Target, the ribonuclease P protein component from Chloroflexota: MQKRFRLTRTDDFKRVRQTGKSFAHPLVVLVIQAHDSKEHLKIGITAGKTVGIAVHRNRAKRLLREAMRMLIPNIASGYDLILVARQKLVTASLTDTRSALINLFQRANLLTKLDD

Starting binder, a nanobody numbered sequentially along its chain: DVQLVESGGGLVQAGGSLRLSCAASGFTFGDHYMYWGRQAPGKGREWVSGINDDGSSTAYASSVKGRFTISRDNAKNTLYLQMNNLKPEDTALYYCVKQTIIEDPSYFYFEVRYYWGQGTQVTVSS

The predicted pose of the binder on its target:
Amino acid sequence: MQKRFRLTRTDDFKRVRQTGKSFAHPLVVLVIQAHDSKEHLKIGITAGKTVGIAVHRNRAKRLLREAMRMLIPNIASGYDLILVARQKLVTASLTDTRSALINLFQRANLLTKLDD
Amino acid sequence: DVQLVESGGGLVQAGGSLRLSCAASGFTFGDHYMYWGRQAPGKGREWVSGINDDGSSTAYASSVKGRFTISRDNAKNTLYLQMNNLKPEDTALYYCVKQTIIEDPSYFYFEVRYYWGQGTQVTVSS
């Protein structure tokens, strides 16, 4: 498990970053690449180099992780996704982070289109 | 092994009702988000409705909201879809779907898996 997760995260997401389609928001960038399997959904979270020191990068990544945990039920399958934290995310609220992600997923047409 | 067995499909006239059931086994049913999906002839799969683990939160595609009701009985490991006021455009193969989220906090990584049943056919005649 540990080696498989590390290789999947590193190798697959490097390829997605290089060849995927990007959607930008001031707080976060979403990169997507379609996968052959409609049952496939993998999501990686990283921080851009401009976010700065490790404390700030980890804070931004934890904020994205928390916001993503709430949204996964609403996200379409069949993709590899990468979320890249930008510098402004370090000081963002969870509410602002969730709104940024909803904006990006709507623009990427990746929301399941289910309403409460 | 995860097993999802749908039943309750059939032929019905427009305006009619059907109740679909999904018997689930091979996992702790009450710990998982569940969905109904469908695939109409010549079209891709689409989400119809979803329900969280304890049934306190539900969601619907706009095309079915107000007509369809998702529910679950965790004591019976069963997911339901009550379909009322059926329309010819509701004709599709209907699937019970299990979502599993695998989180690795050490790598800031989610793997999400969807398990689809075999489906039950719903045909709505005009």
């Amino acid at each position: 498990m540990q080696k498989r997760f590390r290789l999947t995260r590193t190798d697959d997401f490097k390829r997605v970053r290089q060849t995927g389609k990007s959607f930008a928001h001031p707080l976060v960038v979403l990169v997507i690449q379609a996968h052959d399997s409609k049952e496939h959904l993998k999501i990686g979270i990283t921080a851009g180099k401009t976010v700065g020191i490790a404390v700030h990068r980890n804070r931004a990544k934890r904020l994205l992780r928390e916001a993503m945990r709430m949204l996964i039920p609403n996200i379409a399958s069949g993709y590899d996704l990468i979320l890249v934290a930008r510098q402004k995310l370090v000081t963002a609220s969870l509410t602002d982070t969730r709104s940024a992600l909803i904006n990006l997923f709507q623009r990427a047409n990746l929301l399941t289109k289910l309403d409460d | 092994d995860v097993q999802l067995v749908e039943s309750g499909g059939g032929l019905v006239q427009a305006g009619g009702s059907l109740r679909l059931s999904c018997a689930a086994s091979g996992f702790t049913f009450g710990d998982h988000y569940m969905y109904w999906g469908r695939q109409a002839p010549g079209k891709g799969r689409e989400w119809v409705s979803g329900i969280n683990d304890d049934g306190s939160s539900t969601a619907y595609a706009s095309s079915v909201k107000g007509r369809f009701t998702i529910s679950r009985d965790n004591a019976k490991n069963t997911l339901y879809l009550q379909m009322n006021n059926l329309k010819p455009e509701d004709t599709a193969l209907y699937y019970c779907v299990k979502q599993t989220i695998i989180e690795d906090p050490s790598y800031f990584y989610f793997e999400v898996r969807y398990y689809w049943g075999q489906g039950t056919q719903v045909t709505v005649s005009s």

The nanobody's CDR3 loop pairs backbone to backbone with the target's strand at Leu41, Ile43 and Ile45, beside a helical face carrying Lys61, Arg65, Arg69 and Ile72. Other binder residues meet the target's Pro73 loop and C-terminal tail. All structures and binding outcomes here are computed, with no experiment behind them.

Each variant is compared with the parent sequence, the best design so far. Swapped residues belong to the binder, and the residues they touch belong to the target.

Q: Tyr33 in CDR1 rests on Pro73, while in CDR3 Tyr107 grazes Ile45 and Tyr114 lies against Ser77. What follows from Tyr33 to Lys, Tyr107 to Arg and Tyr114 to Phe?

A: Predicted binding is stronger, and this variant becomes the parent sequence. Lys33 hydrogen-bonds to the Pro73 backbone, Arg107 meets Thr8, and Phe114 touches Glu39 as well as Ser77. The binder's Tyr35 lets go of Pro73. The new contacts may outweigh that loss, but no swap can be credited alone.

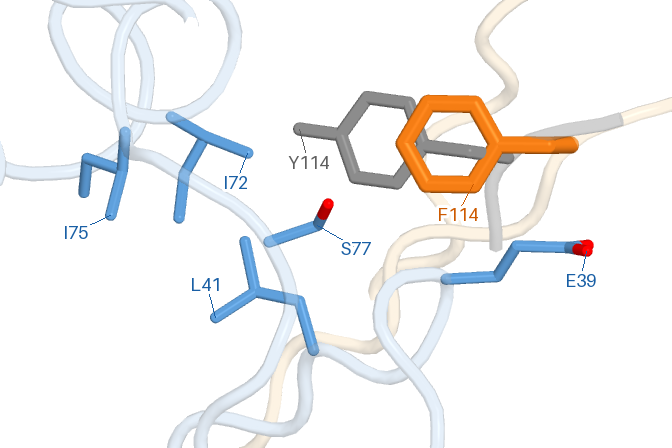
Tyr114 to Phe near the target's Glu39 and Ser77, with the old side chain gray, the new one orange and target residues blue. Throughout, dashed lines are the polar contacts of just the one model drawn; some don't hold up in repeat predictions, and the text doesn't count them.

Q: In CDR3, Phe108 contacts Ile45, Lys61, Arg62 and Arg65; Tyr109 contacts Leu7, Thr8 and Lys42; and Phe110 sits among Ile43, Arg65, Met68, Arg69 and Ile72. How do Phe108 to Gly, Tyr109 to Trp and Phe110 to Leu fare?

A: Predicted binding is far weaker, with no reliable pose. Removing both phenyl rings probably leaves hydrophobic surface uncovered, though the bulkier Trp109 may contribute.

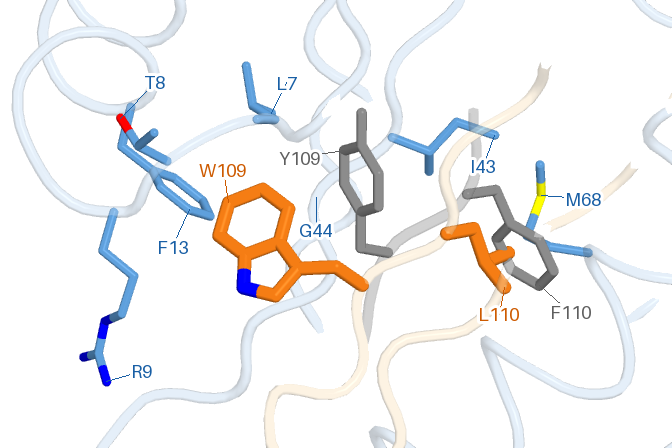
Phe110 to Leu and Tyr109 to Trp, with the target's Leu7, Thr8, Ile43 and Met68.

Q: Arg107 touches Thr8, Phe108 spans Ile45 and the helix, and Val112 pairs with Leu41. What about Arg107 to Ile, Phe108 to Val and Val112 to Ala?

A: The variant has far weaker predicted binding, and its pose shifts. Ile107 meets Arg9 and Ala112 still holds Leu41, but Val108 loses the backbone bond to Ile45 and only brushes Ile43. Losing that anchor is a plausible cause.

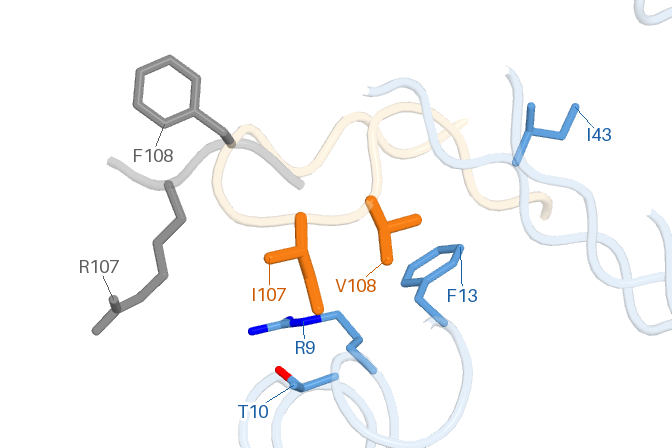
Phe108 to Val and Arg107 to Ile near the target's Arg9 and Ile43, with the old binder laid onto the new pose.

Q: Arg107 and Tyr109 both touch Thr8, and Phe110 lies between strand and helix. What comes of Arg107 to Leu, Tyr109 to Gln and Phe110 to Asn?

A: Predicted binding is much weaker, and no dependable pose emerges. Polar amides are probably poor substitutes for rings beside Leu7, Ile43 and Met68.

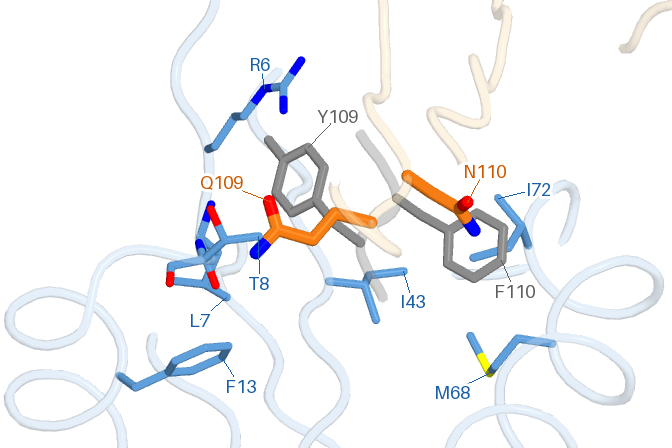
Phe110 to Asn and Tyr109 to Gln, laid onto the parent's pose near the target's Leu7, Ile43 and Met68.

Q: CDR3's Ile102 and Asp104 have no lasting target contact, while Phe114 touches Glu39 and Ser77. What happens with Ile102 to Phe, Asp104 to Tyr and Phe114 to Leu?

A: Binding is predicted to be weaker. Phe102 finds no steady partner, Tyr104 grazes Phe5, and Leu114 keeps the old contacts and adds a backbone bond to Glu39. The binder's Glu103 loses its salt bridge to Arg65, perhaps because its altered neighbors reshape the loop.

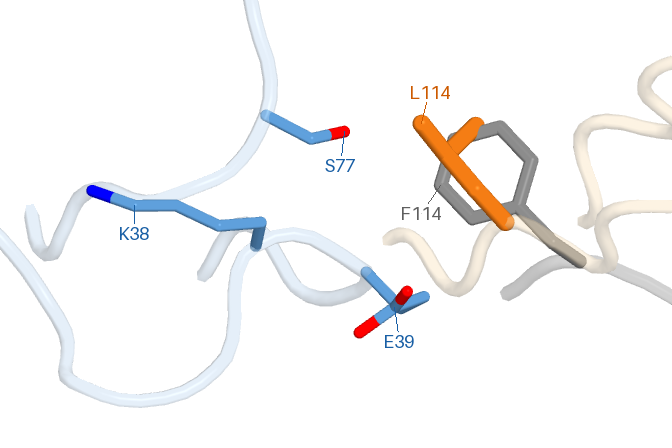
Phe114 to Leu beside the target's Lys38, Glu39 and Ser77.

Q: Asn52 and Ser57 in CDR2 make no steady contact, and Gln99 in CDR3 hydrogen-bonds to the Pro73 backbone. What do Asn52 to Val, Ser57 to Thr and Gln99 to Arg bring?

A: They bring stronger predicted binding, and all are carried into the new parent sequence. Val52 lies against Lys113 and Leu114, and Thr57 against Lys113. Arg99 bonds to the backbones of Ile72 and Ile75 and forms a salt bridge with Asp115. The binder's Lys33 and Tyr35 also gain hydrogen bonds to the tail. Together, the swaps appear to fasten the target's tail in place.

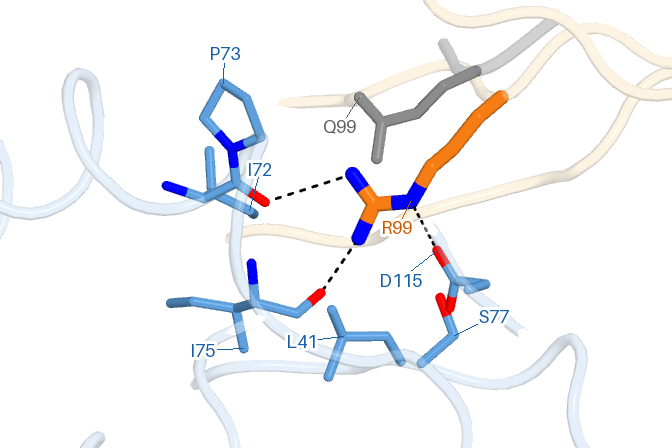
Gln99 to Arg with the target's Ile72, Pro73, Ile75 and Asp115.

Q: In CDR3, Ile101 covers Ile72 and Pro73, Phe108 spans Ile45 and the helix, and Glu111 touches Lys42. How does the design respond to Ile101 to Val, Phe108 to Leu and Glu111 to Asp?

A: Predicted binding is weaker. Asp111 gains a salt bridge to Lys42, but Val101 loses Pro73, and Leu108 keeps only its Ile45 backbone bond and contact with Lys61. The charge pair apparently cannot repay the lost packing.

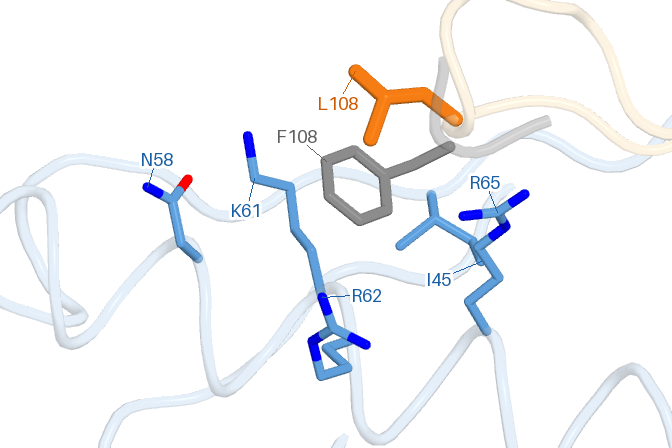
Phe108 to Leu among the target's Ile45, Lys61, Arg62 and Arg65.

Q: Val52 touches Lys113 and Leu114, Thr57 touches Lys113, and Val112 pairs with Leu41. What results from Val52 to Gly, Thr57 to Gln and Val112 to Met?

A: The result is far weaker predicted binding. Met112 adds contact with Ile72 and Gln57 keeps Lys113, but Gly52 hardly reaches Leu114, and the binder's Tyr35 releases Asp115. A looser hold on the tail is the likely cost.

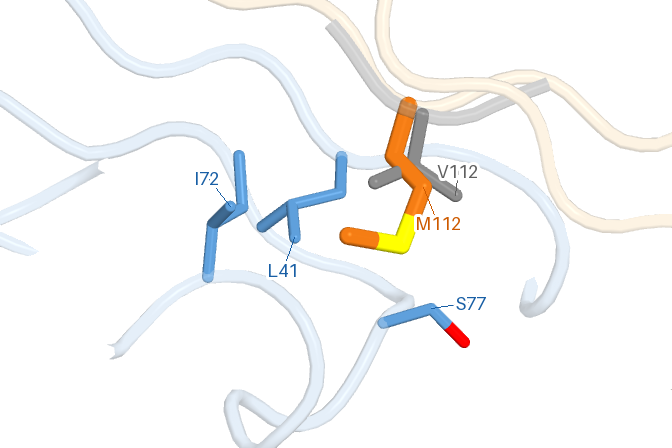
Val112 to Met near the target's Leu41, Ile72 and Ser77.

Q: Ile101 rests on Ile72 and Pro73, Ile102 has no steady partner, and Phe114 meets Glu39 and Ser77. What about Ile101 to Leu, Ile102 to Arg and Phe114 to Leu?

A: Predicted binding becomes far weaker, without a trustworthy pose. Leucine at binder position 114 allowed a pose earlier, so suspicion leans toward the changed shape at 101 or the added positive charge near a basic helix.

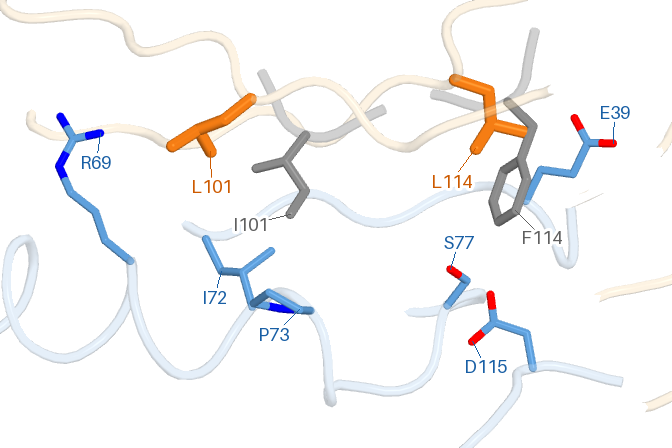
Phe114 to Leu and Ile101 to Leu, with the target's Glu39, Ile72, Pro73 and Ser77.

Q: Lys33 bonds to the backbones of Pro73 and Lys113, Arg107 sits near the like-charged Arg6, and Phe110 contacts Arg65, Met68, Arg69 and Ile72. How do Lys33 to Arg, Arg107 to Thr and Phe110 to Leu perform?

A: Binding is predicted to be far weaker, and no pose is convincing. Removing a like charge ought to help, but Phe110 is again replaced, which suggests that its ring matters. Arg33 could share the blame.

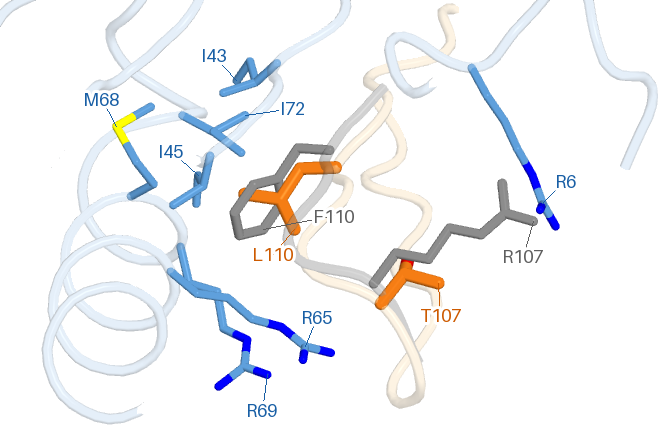
Phe110 to Leu and Arg107 to Thr, with the target's Arg6, Met68, Arg69 and Ile72.

Q: Tyr35 holds Leu114 and Asp115, Glu103 forms salt bridges with Arg65 and Arg69, and Phe108 spans Ile45 and the helix. What follows from Tyr35 to Arg, Glu103 to Asp and Phe108 to Asp?

A: Weaker predicted binding follows. Asp103 keeps the salt bridges, and Asp108 keeps Ile45 and gains a salt bridge with Lys61, while losing Arg62 and Arg65. Arg35 has no lasting contact. The basic helix seems to accommodate acids, so lost packing and tail bonds probably explain the decline.

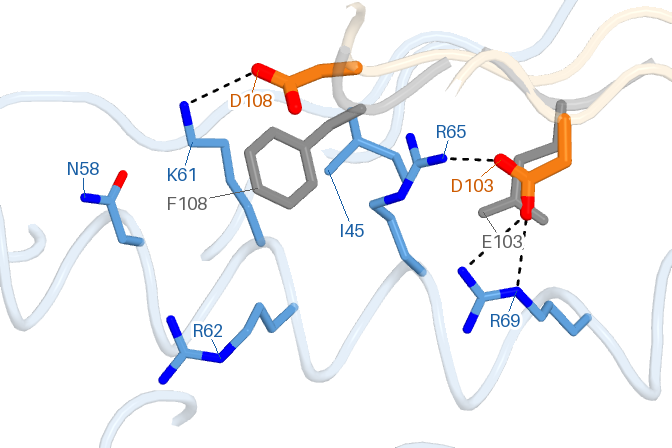
Phe108 to Asp and Glu103 to Asp, facing the target's Lys61, Arg65 and Arg69.

Q: Ile101 covers Ile72 and Pro73, Ile102 has no steady partner, and Glu111 lies against Lys42. What happens with Ile101 to Phe, Ile102 to Glu and Glu111 to Leu?

A: Predicted binding is much weaker, leaving no credible pose. Phe101 may crowd its site, and Leu111 removes an acid beside a lysine, but no contacts are available to settle the cause.

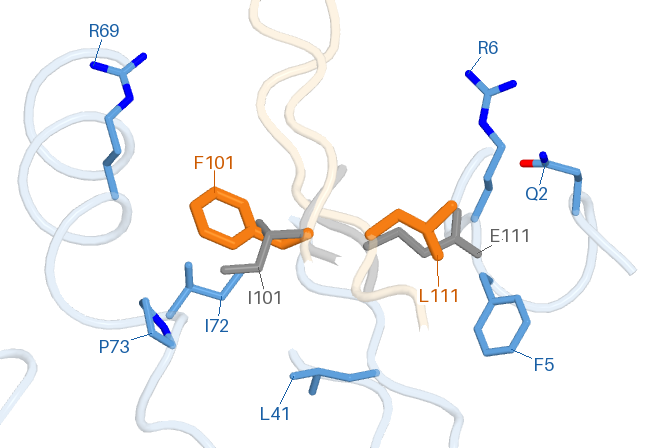
Ile101 to Phe and Glu111 to Leu, with the target's Phe5, Arg6, Ile72 and Pro73.

Q: CDR2's Ile51 grazes Leu114, Arg99 links Ile72 and Ile75 to Asp115, and Tyr109 touches Leu7 and Lys42. What comes of Ile51 to Leu, Arg99 to Ile and Tyr109 to Trp?

A: The variant shows far weaker predicted binding in a shifted pose. Leu51 loses contact, Ile99 merely rests on Pro73, and Trp109 moves to Arg9, Ile43 and Gly44. The binder's Lys33 loses its hydrogen bonds too. Isoleucine cannot reproduce arginine's polar links, and the larger ring may displace the loop.

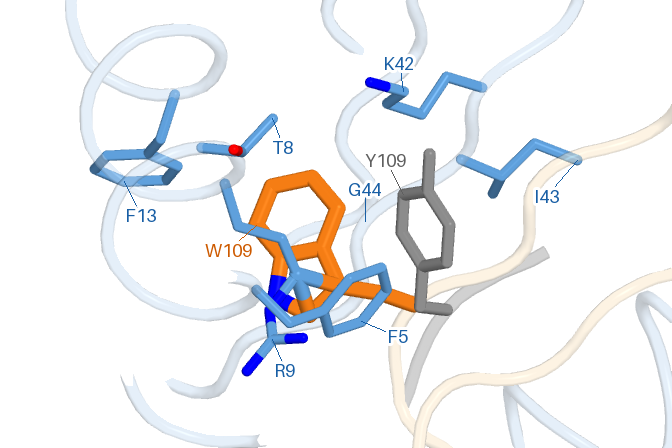
Tyr109 to Trp near the target's Arg9, Lys42, Ile43 and Gly44.

Q: Gly50 and Ile51 in CDR2 brush Leu114, and Val112 shares a backbone bond with Leu41. What about Gly50 to Ser, Ile51 to Asp and Val112 to Pro?

A: Far weaker binding is predicted, with no reliable pose. Proline lacks the backbone NH used in strand pairing, and a charge at the normally buried position 51 may disturb the nanobody's fold.

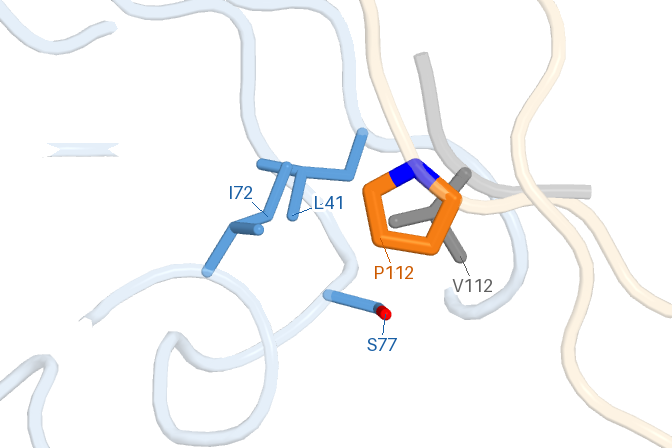
Val112 to Pro, laid onto the parent's pose near the target's Leu41 and Ile72.

Q: Tyr35 and Arg99 both bond to Asp115, while Asp104 has no steady contact. How do Tyr35 to Phe, Arg99 to Asn and Asp104 to Val fare?

A: Predicted binding ends up far weaker. Phe35 loses the tail, Asn99 hardly touches Pro73, and Val104 only grazes Phe5 and Arg9. Without the hydroxyl and the long, charged side chain, the network around Asp115 seems to come apart.

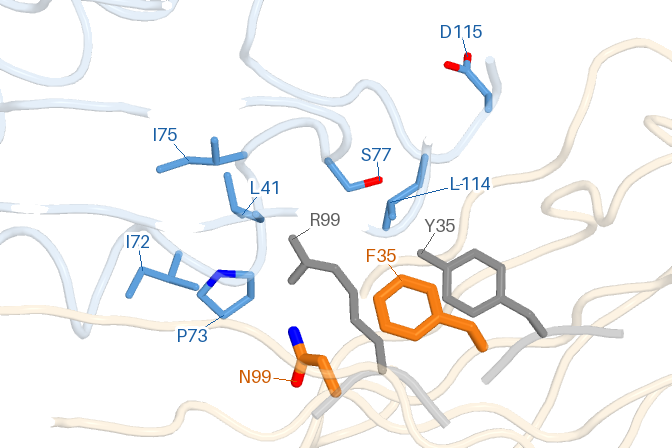
Arg99 to Asn and Tyr35 to Phe, with the target's Pro73, Leu114 and Asp115.

The best design carries Tyr33 to Lys, Asn52 to Val, Ser57 to Thr, Gln99 to Arg, Tyr107 to Arg and Tyr114 to Phe. Its predicted binding is far stronger than the starting binder's, and its interface is modelled with confidence.

Final sequence: DVQLVESGGGLVQAGGSLRLSCAASGFTFGDHKMYWGRQAPGKGREWVSGIVDDGSTTAYASSVKGRFTISRDNAKNTLYLQMNNLKPEDTALYYCVKRTIIEDPSRFYFEVRFYWGQGTQVTVSS

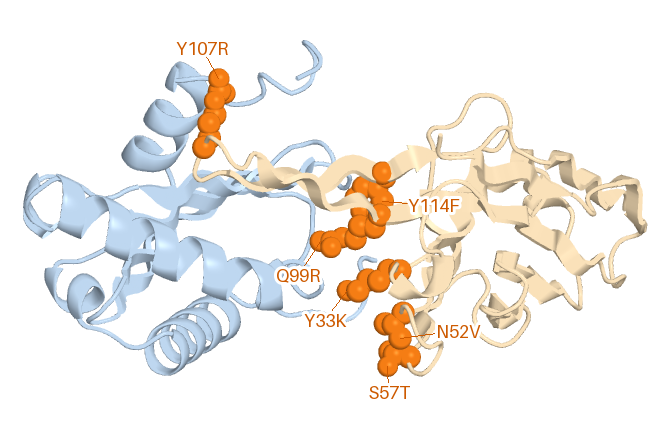
The final complex, with the target pale blue, the binder pale orange and side chains that differ from the start as orange spheres.

The predictions favor a CDR3 whose positions 108, 110 and 112 pair with the target's strand. They favor phenylalanine at 108 and 110 against the helix, tyrosine at 109, isoleucine at 101 over the target's Ile72 and Pro73, and an acid at 103 facing its Arg65 and Arg69. The target's tail appears best held by the binder's Lys33, Tyr35 and Arg99 through polar bonds, with Val52 and Thr57 packing alongside.

The predictions disfavor shrinking the central rings, trading packing for a salt bridge, putting proline in the paired strand, or removing the partners of the target's Asp115. Because the swaps came in groups, these preferences remain inferences about individual positions.